The target is an ATP synthase F1 complex delta/epsilon subunit N-terminal domain-containing protein from Actinomycetaceae.

Target sequence: MALQVSIVSRQAELFRGEATHVAIPTVTGSLGILPGRQPLLAAMQAGTVDLTLVGGGTRSIDVDEGFASVDEDEVTIVVDRQIGDQSE

Starting minibinder: SNEELIALVKQSLQVVRIAREDLEKAEEYQDTLEELKEKAKESGNSVFGSYLEQLLIVAYFKGTGLNEKEIQKLLDFFEEAIEDIAEELEAEAQ

Co-folded model of the target and the binder:
């Protein structure tokens, strides 16, 4: 029925919540994830993670390169460092 | 305690380094990773817990879906993030 989504950078949690759909920017193209997806591990390129939230709202999160994993309706997205910390 | 959490973080680094050399060996550490994940969640460190969850998927599925270069890049992400967490915890303990 719903995906449990966690999006983290090296330093902080960027998003945690429930979604009915997640679109991720993979290196081979945009990939949509729905509840019931078989296990997946995908390399992500820089782009936007688009979430359709439980309740009908949407959220878009701009991310750098990273990796997305799905198992048992848990979506975990790990991305590189937040921009503000990279420049020193 | 912070010292207990630091030890958990260092254990997870050992698994990442083993996976970097041989993903088949990382599979042998699934029970250890599951225990570390549960302890990370109990400590309230959701970032560390999320990294451990993804590492479990990598070990369990042996990186299915990623080529060798992508697997190494993912392991680089894990090692760097976990080292940052260890440094933060050690600094807090001073």
């Amino acid at each position: 029925m719903a995906l449990q989504v966690s999006i983290v950078s090296r330093q902080a949690e960027l998003f945690r919540g429930e979604a009915t759909h997640v679109a991720i920017p993979t290196v081979t193209g945009s990939l949509g994830i729905l509840p019931g997806r078989q296990p997946l591990l995908a390399a992500m390129q820089a782009g936007t993670v688009d979430l359709t939230l439980v309740g009908g709202g949407t959220r878009s999160i701009d991310v750098d390169e990273g990796f997305a994993s799905v198992d048992e309706d848990e979506v975990t997205i790990v991305v590189d460092r937040q921009i503000g910390d990279q420049s020193e | 305690s912070n010292e207990e959490l630091i030890a958990l973080v260092k254990q997870s680094l050992q698994v990442v380094r083993i996976a970097r050399e041989d993903l088949e060996k990382a599979e042998e550490y699934q029970d250890t990773l599951e225990e570390l994940k549960e302890k990370a969640k109990e400590s309230g460190n959701s970032v560390f817990g999320s990294y451990l969850e993804q590492l479990l998927i990598v070990a369990y599925f042996k990186g299915t879906g990623l080529n060798e270069k992508e697997i190494q890049k993912l392991l680089d992400f894990f090692e760097e993030a976990i080292e940052d967490i260890a440094e933060e915890l050690e600094a807090e303990a001073q």

All structures and binding changes described here are computational predictions, not experimental observations.

## Mutant 1: S50A, E80S

The binder's S50 rests against target V8, while its E80 forms a salt bridge with target R10. This mutant is predicted to bind more strongly than the starting design and becomes the current lead.

A50 keeps the contact, and S80 hydrogen-bonds to target R10. Alanine plausibly suits a nonpolar valine better than serine does, though either mutation could be responsible.

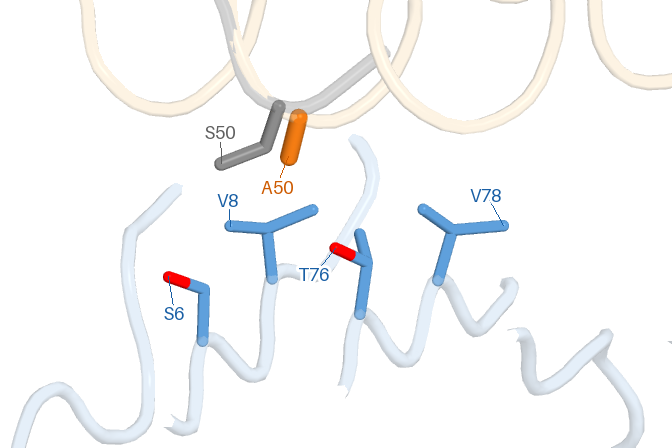
S50A beside target V8, with the old side chain gray, the new one orange and target residues blue. Dashes in these pictures mark polar contacts in a single prediction; the description keeps to bonds found in a majority of the models.

## Mutant 2: Y51S, Q54H

Binder Y51 touches target V78. Binder Q54 lies across target F67, S69, T76 and V78, hydrogen-bonding to the backbone of F67 and T76. In the prediction, this pair badly underperforms the current lead.

The model cannot place the binder reliably, leaving no contacts to interpret. Losing a ring and altering the hydrogen bonds together may be too disruptive.

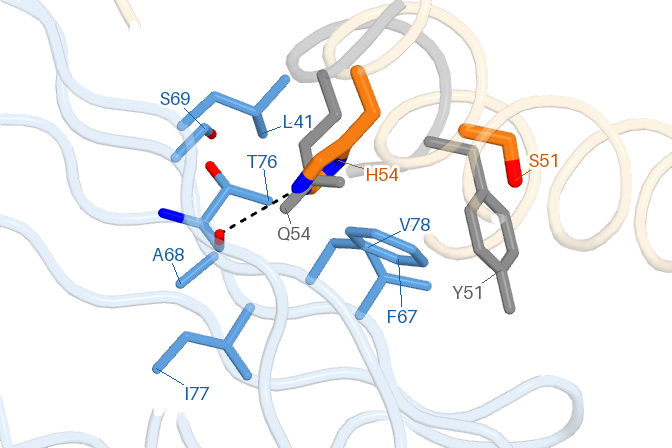
Q54H and Y51S, with target F67, S69, T76 and V78.

## Mutant 3: S46Y, E53N

Binder S46 hydrogen-bonds to target E13, and binder E53 sits near the like-charged target E74. With these mutations, binding is expected to be favored, and both carry forward.

Y46 lies against target R16, and N53 hydrogen-bonds to target T76. Binder K41 also pairs with target E74. Relieved repulsion and a ring against arginine are both plausible gains.

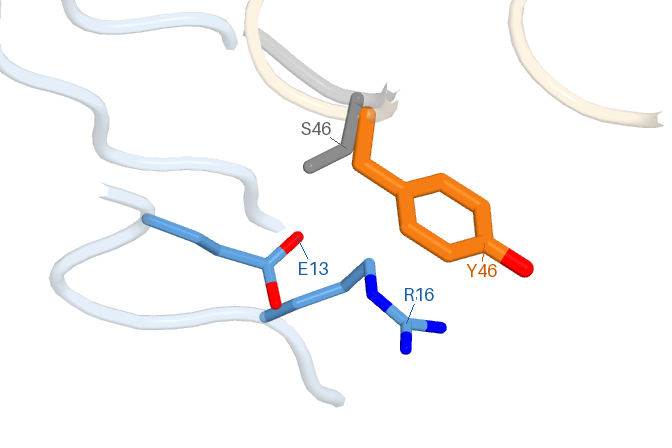
S46Y near target E13 and R16.

## Mutant 4: V58Y, K73H

Binder V58 touches target L41, while binder K73 contacts target F67 and forms a salt bridge with E65. The mutant is predicted to bind less tightly than the current lead.

Both nonpolar contacts survive, but the bridges to target E65 and E74 disappear. Histidine is shorter than lysine and mostly neutral, so lost charge pairing is a likely cost.

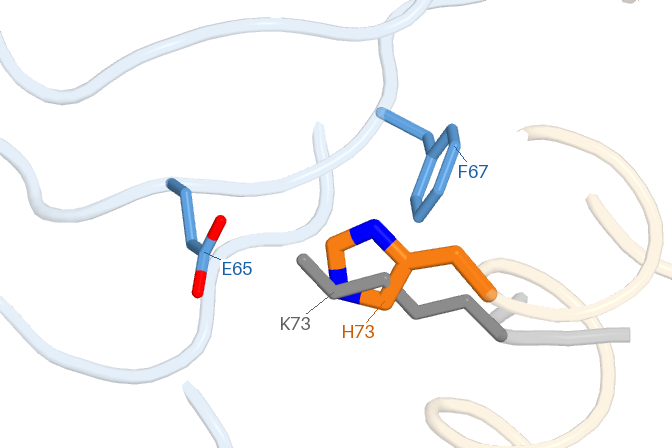
K73H beside target E65 and F67.

## Mutant 5: V47I, Q54F, Y60K, F61Y

Binder V47 touches target V8, A12 and E13, and binder Q54 hydrogen-bonds to target F67, S69 and T76. Binder Y60 has no consistent partner, while F61 meets target P39 and D71. The modeled complex suggests tighter binding, and this mutant becomes the current lead.

F54 spreads over target L41, F67, A68, S69, T76 and V78, a largely nonpolar patch that probably suits a ring. K60 forms salt bridges with target D71 and E72, Y61 adds a hydrogen bond to D71, and I47 stays against target V8 and A12. No single mutation can be credited.

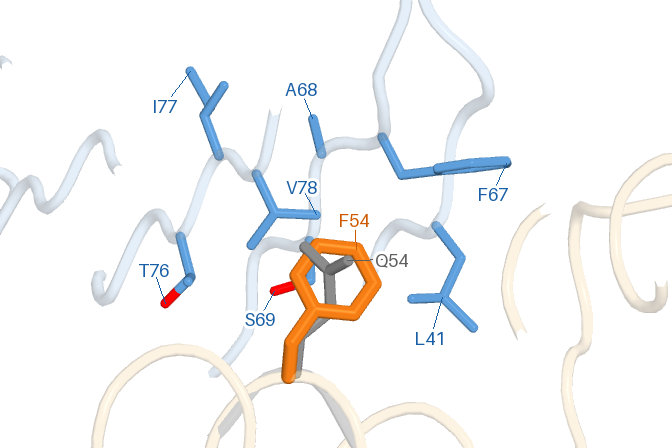
Q54F among target L41, F67, S69 and V78.

## Mutant 6: V9A, T64K, E88A

Binder V9 and E88 make no lasting contact with the target, and binder T64 only grazes target L41. This mutant is predicted to bind about as strongly as the current lead and is not kept.

The replacements engage the target no more than the originals, which probably explains the indifference.

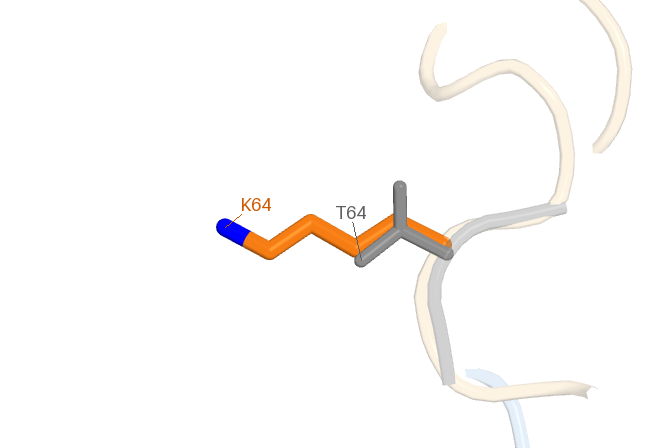
T64K, with no target residue close enough to draw.

## Mutant 7: F54H, G65Y

Binder F54 covers the patch around target F67 and V78, while loop residue G65 brushes target L41. The pair underperforms the current lead in the prediction.

H54 covers the same patch and hydrogen-bonds to the target backbone at S69 and T76, while Y65 reaches target P39, L40 and L41. However, binder Y51 loses its contact with target V8 and its hydrogen bonds to the S9 and R10 backbone. The new bonds may not repay burying a polar ring.

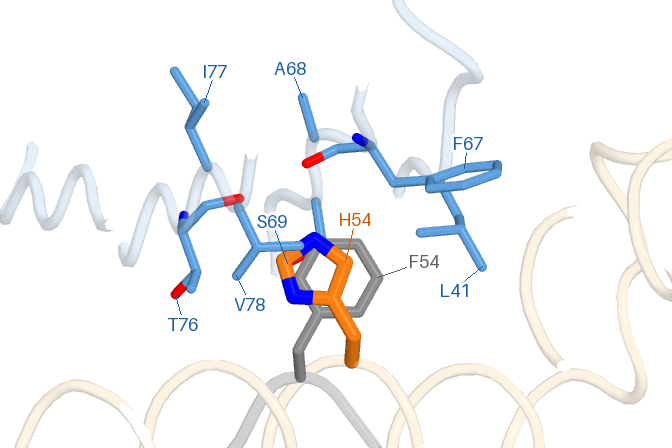
F54H with target F67, S69, T76 and V78.

## Mutant 8: F54H, K60R

The same mutation of the binder's central ring now accompanies one at K60, which bridges to target D71 and E72. Binding is predicted to be disfavored relative to the current lead.

R60 retains only target D71. H54 lets go of target L41, and binder Y51 loses the same contacts as before. The recurrence suggests histidine is a poor substitute here, although it is never tested alone.

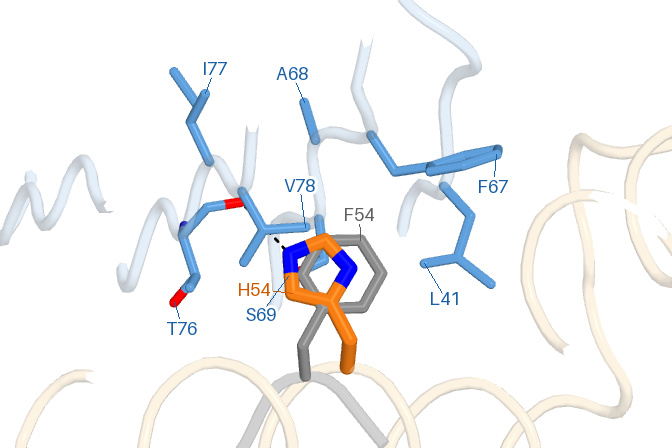
F54H amid target L41, F67, S69 and T76.

## Mutant 9: F54Y, Y61W, L66I, A81T

Besides its central F54, the binder changes Y61 (against target P39 and D71), L66 (against target L41, A42, A43 and F67) and A81 (just reaching target R10). This mutant is expected to bind far less tightly than the current lead.

No dependable bound arrangement emerges. Reshaping several fitted side chains at once may spoil the fit, but the culprit is unknown.

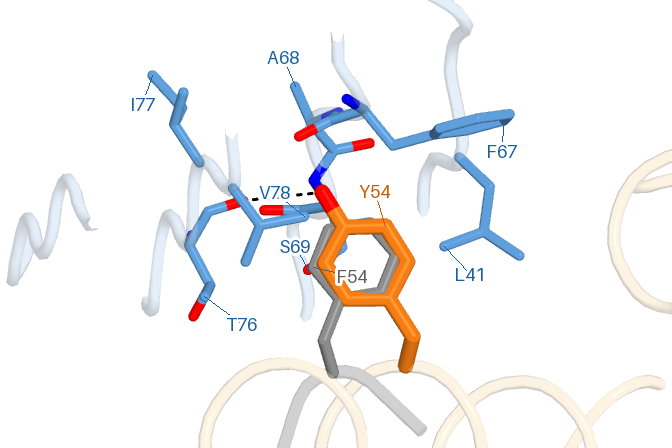
F54Y with target L41, F67, S69 and V78.

## Mutant 10: A50Q, A81R

Binder A50 touches target V8, and binder A81 skims target R10. The modeled complex suggests essentially unchanged binding, so the current lead stays.

Q50 adds a hydrogen bond to target S6. R81 bonds to the backbone of target R10 but brings like charges together, and binder Y51 leaves target V8. Gains and costs may cancel.

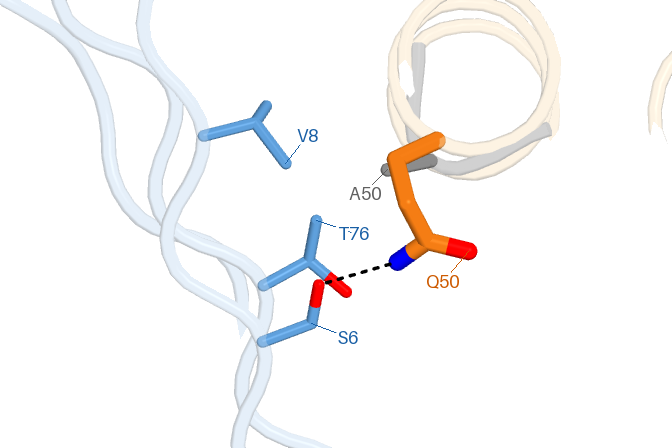
A50Q near target S6, V8 and T76.

## Mutant 11: A50H, V58M, Y61K, T64L

Binder A50 meets target V8, binder V58 and, marginally, T64 meet target L41, and binder Y61 contacts target P39 and D71. Predicted binding is weaker than for the current lead.

H50 reaches target S6 and T76, while M58 and L64 contact target L41. But K61 loses target D71, and binder K60 loses target E72. A looser hold on that acidic pair may outweigh the additions.

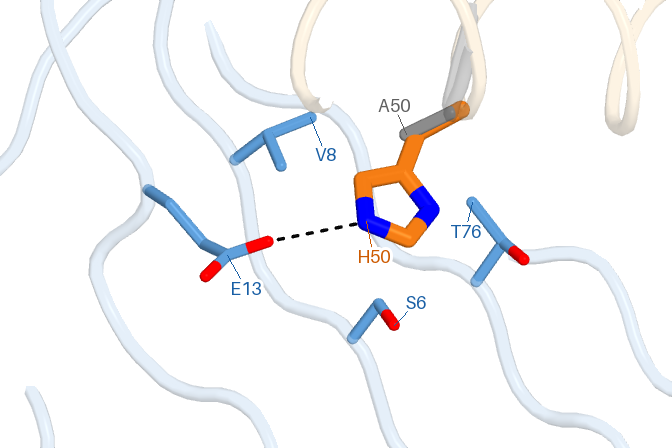
A50H with target S6, V8 and T76.

## Mutant 12: Y51F, V58D

Binder Y51 touches target V8 and V78 and hydrogen-bonds to the backbone of S9 and R10. Binder V58 sits against target L41. The mutant is predicted to fall far short of the current lead.

F51 drops out of the interface, D58 hardly reaches target L41, and binder I47 and A50 slip off target V8. Placing a charge beside leucine is a likely penalty, though the two mutations are not separated.

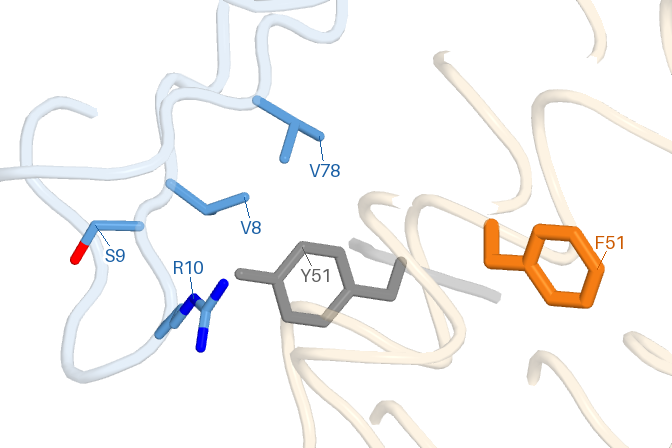
Y51F near target V8, S9, R10 and V78.

## Mutant 13: I47L, I57N, L66Y

Binder I47 contacts target V8 and A12, binder I57 contacts target S69 and D71, and binder L66 covers target L41 through A43 and F67. With these mutations, binding is expected to be disfavored.

L47 trades target A12 for Q11, N57 hydrogen-bonds to target S69, and Y66 bonds to the target A42 backbone but leaves A43. Salt bridges to target E65 and E72 vanish, though one to E74 appears. The new hydrogen bonds seem not to compensate for altered packing.

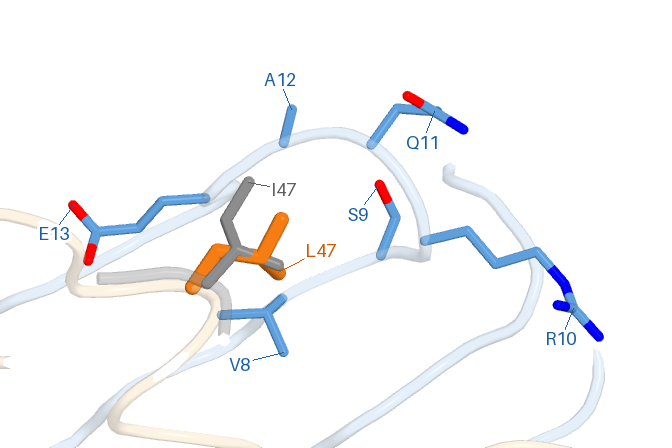
I47L beside target V8, Q11 and A12.

## Mutant 14: N53F, S80W

Binder N53 hydrogen-bonds to target T76, and binder S80 to target R10. This mutant is predicted to bind much less tightly than the current lead.

F53 leans on target E74 and T76, and W80 on target R10, but both hydrogen bonds are gone. Bulky rings probably suit these polar surroundings poorly.

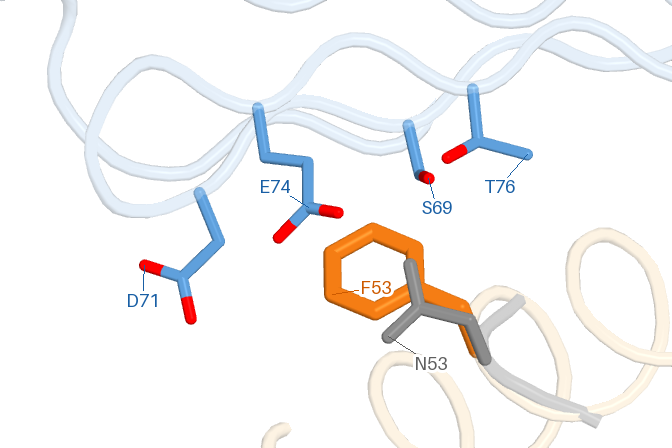
N53F near target E74 and T76.

## Mutant 15: N53V, Y61N, F77Y

Binder N53 bonds to target T76, binder Y61 holds target P39 and D71, and binder F77 lies along target V78, V79 and D80. The modeled complex suggests looser binding than the current lead's.

V53 touches target E74 without a hydrogen bond, and N61 makes only glancing contacts. Y77 gains a bond to the target V79 backbone, apparently too little to offset those losses.

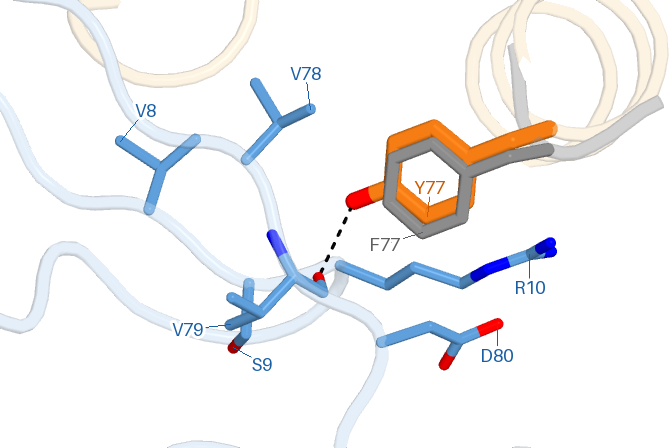
F77Y with target R10, V78, V79 and D80.

## Mutant 16: K25E, Y46H, L74A

Binder K25 has no regular target partner, binder Y46 lies against target R16, and binder L74 touches target F67. This mutant is predicted to bind more strongly and becomes the current lead.

H46 and A74 keep those partners, and E25 stays uninvolved. Binder F77 now reaches target F67, perhaps using room left by the leucine, while binder Y51 bonds to the target V79 backbone instead of S9.

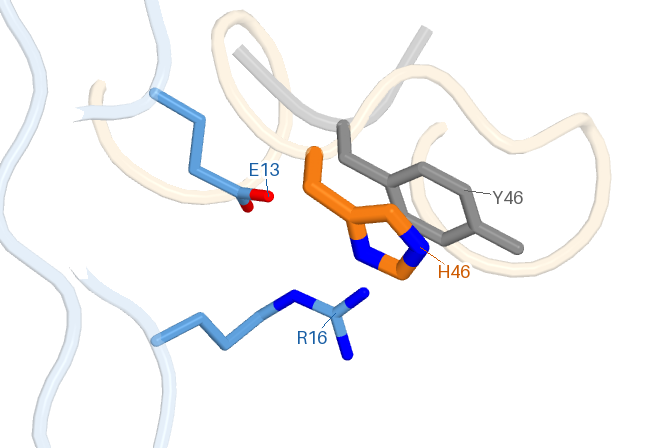
Y46H beside target E13 and R16.

## Mutant 17: I47L, F54M, F77M

Binder I47 touches target V8, Q11, A12 and E13. Binder F54 and F77 both contact target F67 and V78, among others. In the prediction, this mutant greatly underperforms the current lead.

L47 shifts toward target R10, M54 loses target L41, and M77 retains only target F67. Flexible methionines may be poor replacements for flat rings on this surface, although I47L could contribute.

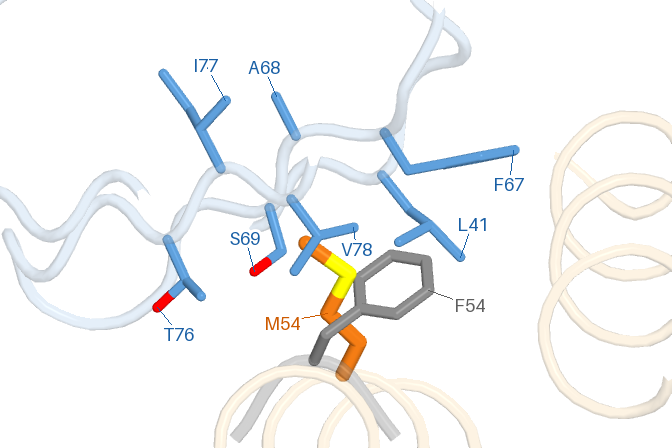
F54M among target L41, F67, S69 and V78.

## Mutant 18: E3Y, H46Y, Y51N, E68P

Binder E3 and E68 do not consistently touch the target. Binder H46 meets target R16, while binder Y51 contacts target V8, S9 and V78 and bonds to the V79 backbone. Binding is predicted to be favored over the current lead, and all four mutations carry forward.

Y46 spans target E13 and R16, Y3 and P68 remain uninvolved, and N51 only brushes target V8 and V78. The contacts do not readily explain the gain, but they suggest Y51 is dispensable here.

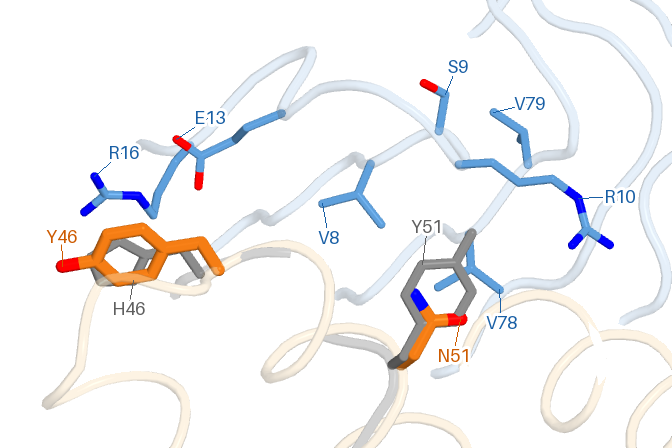
Y51N and H46Y, with target V8, E13, R16 and V78.

## Mutant 19: Y46F, K60Q, T64H, D84K

Binder Y46 touches target E13 and R16, and binder T64 grazes target L41. Salt bridges join binder K60 to target D71 and E72, and binder D84 to target R10. This mutant is predicted to bind far less tightly than the current lead.

F46 and H64 preserve their contacts, but Q60 and K84 lose the bridges, and K84 puts positive charge near target R10. These changes probably dominate, despite new pairing of binder K37 and K41 with target E74.

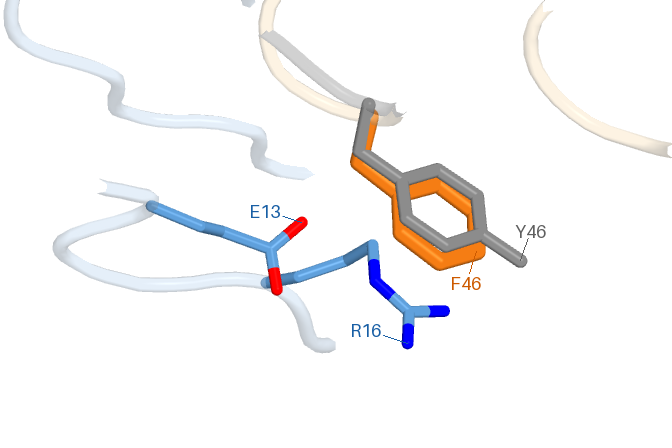
Y46F beside target E13 and R16.

## What the target wants

The best design is mutant 18, with a confidently modeled interface and much stronger predicted binding than the start.

Final sequence: SNYELIALVKQSLQVVRIAREDLEEAEEYQDTLEELKEKAKESGNYIFGANLNFLLIVAKYKGTGLNPKEIQKALDFFESAIEDIAEELEAEAQ

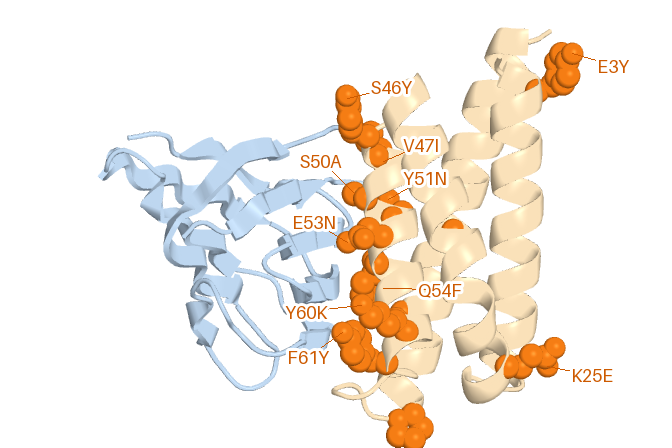
The final complex, with the target pale blue, the binder pale orange and side chains differing from the start as orange spheres.

The predictions favor a nonpolar center over target V8, L41, F67 and V78. On the binder, this means phenylalanines at 54 and 77, aliphatic I47, I57, V58 and L66, and room for alanine at 50 and 74.

Around that center, they favor matched polar partners: binder K60 for target D71 and E72, Y61 for target P39 and D71, N53 for target T76, and S80 and D84 for target R10. A ring at binder position 46 lies against target R16.

Since mutations always come in groups, these preferences are inferences. The predictions argue against replacing F54, putting charge at 58, using bulky rings at 53 and 80, or removing the charges at 60 and 84. They also show that extra hydrogen bonds offer little when packing or charge pairing suffers.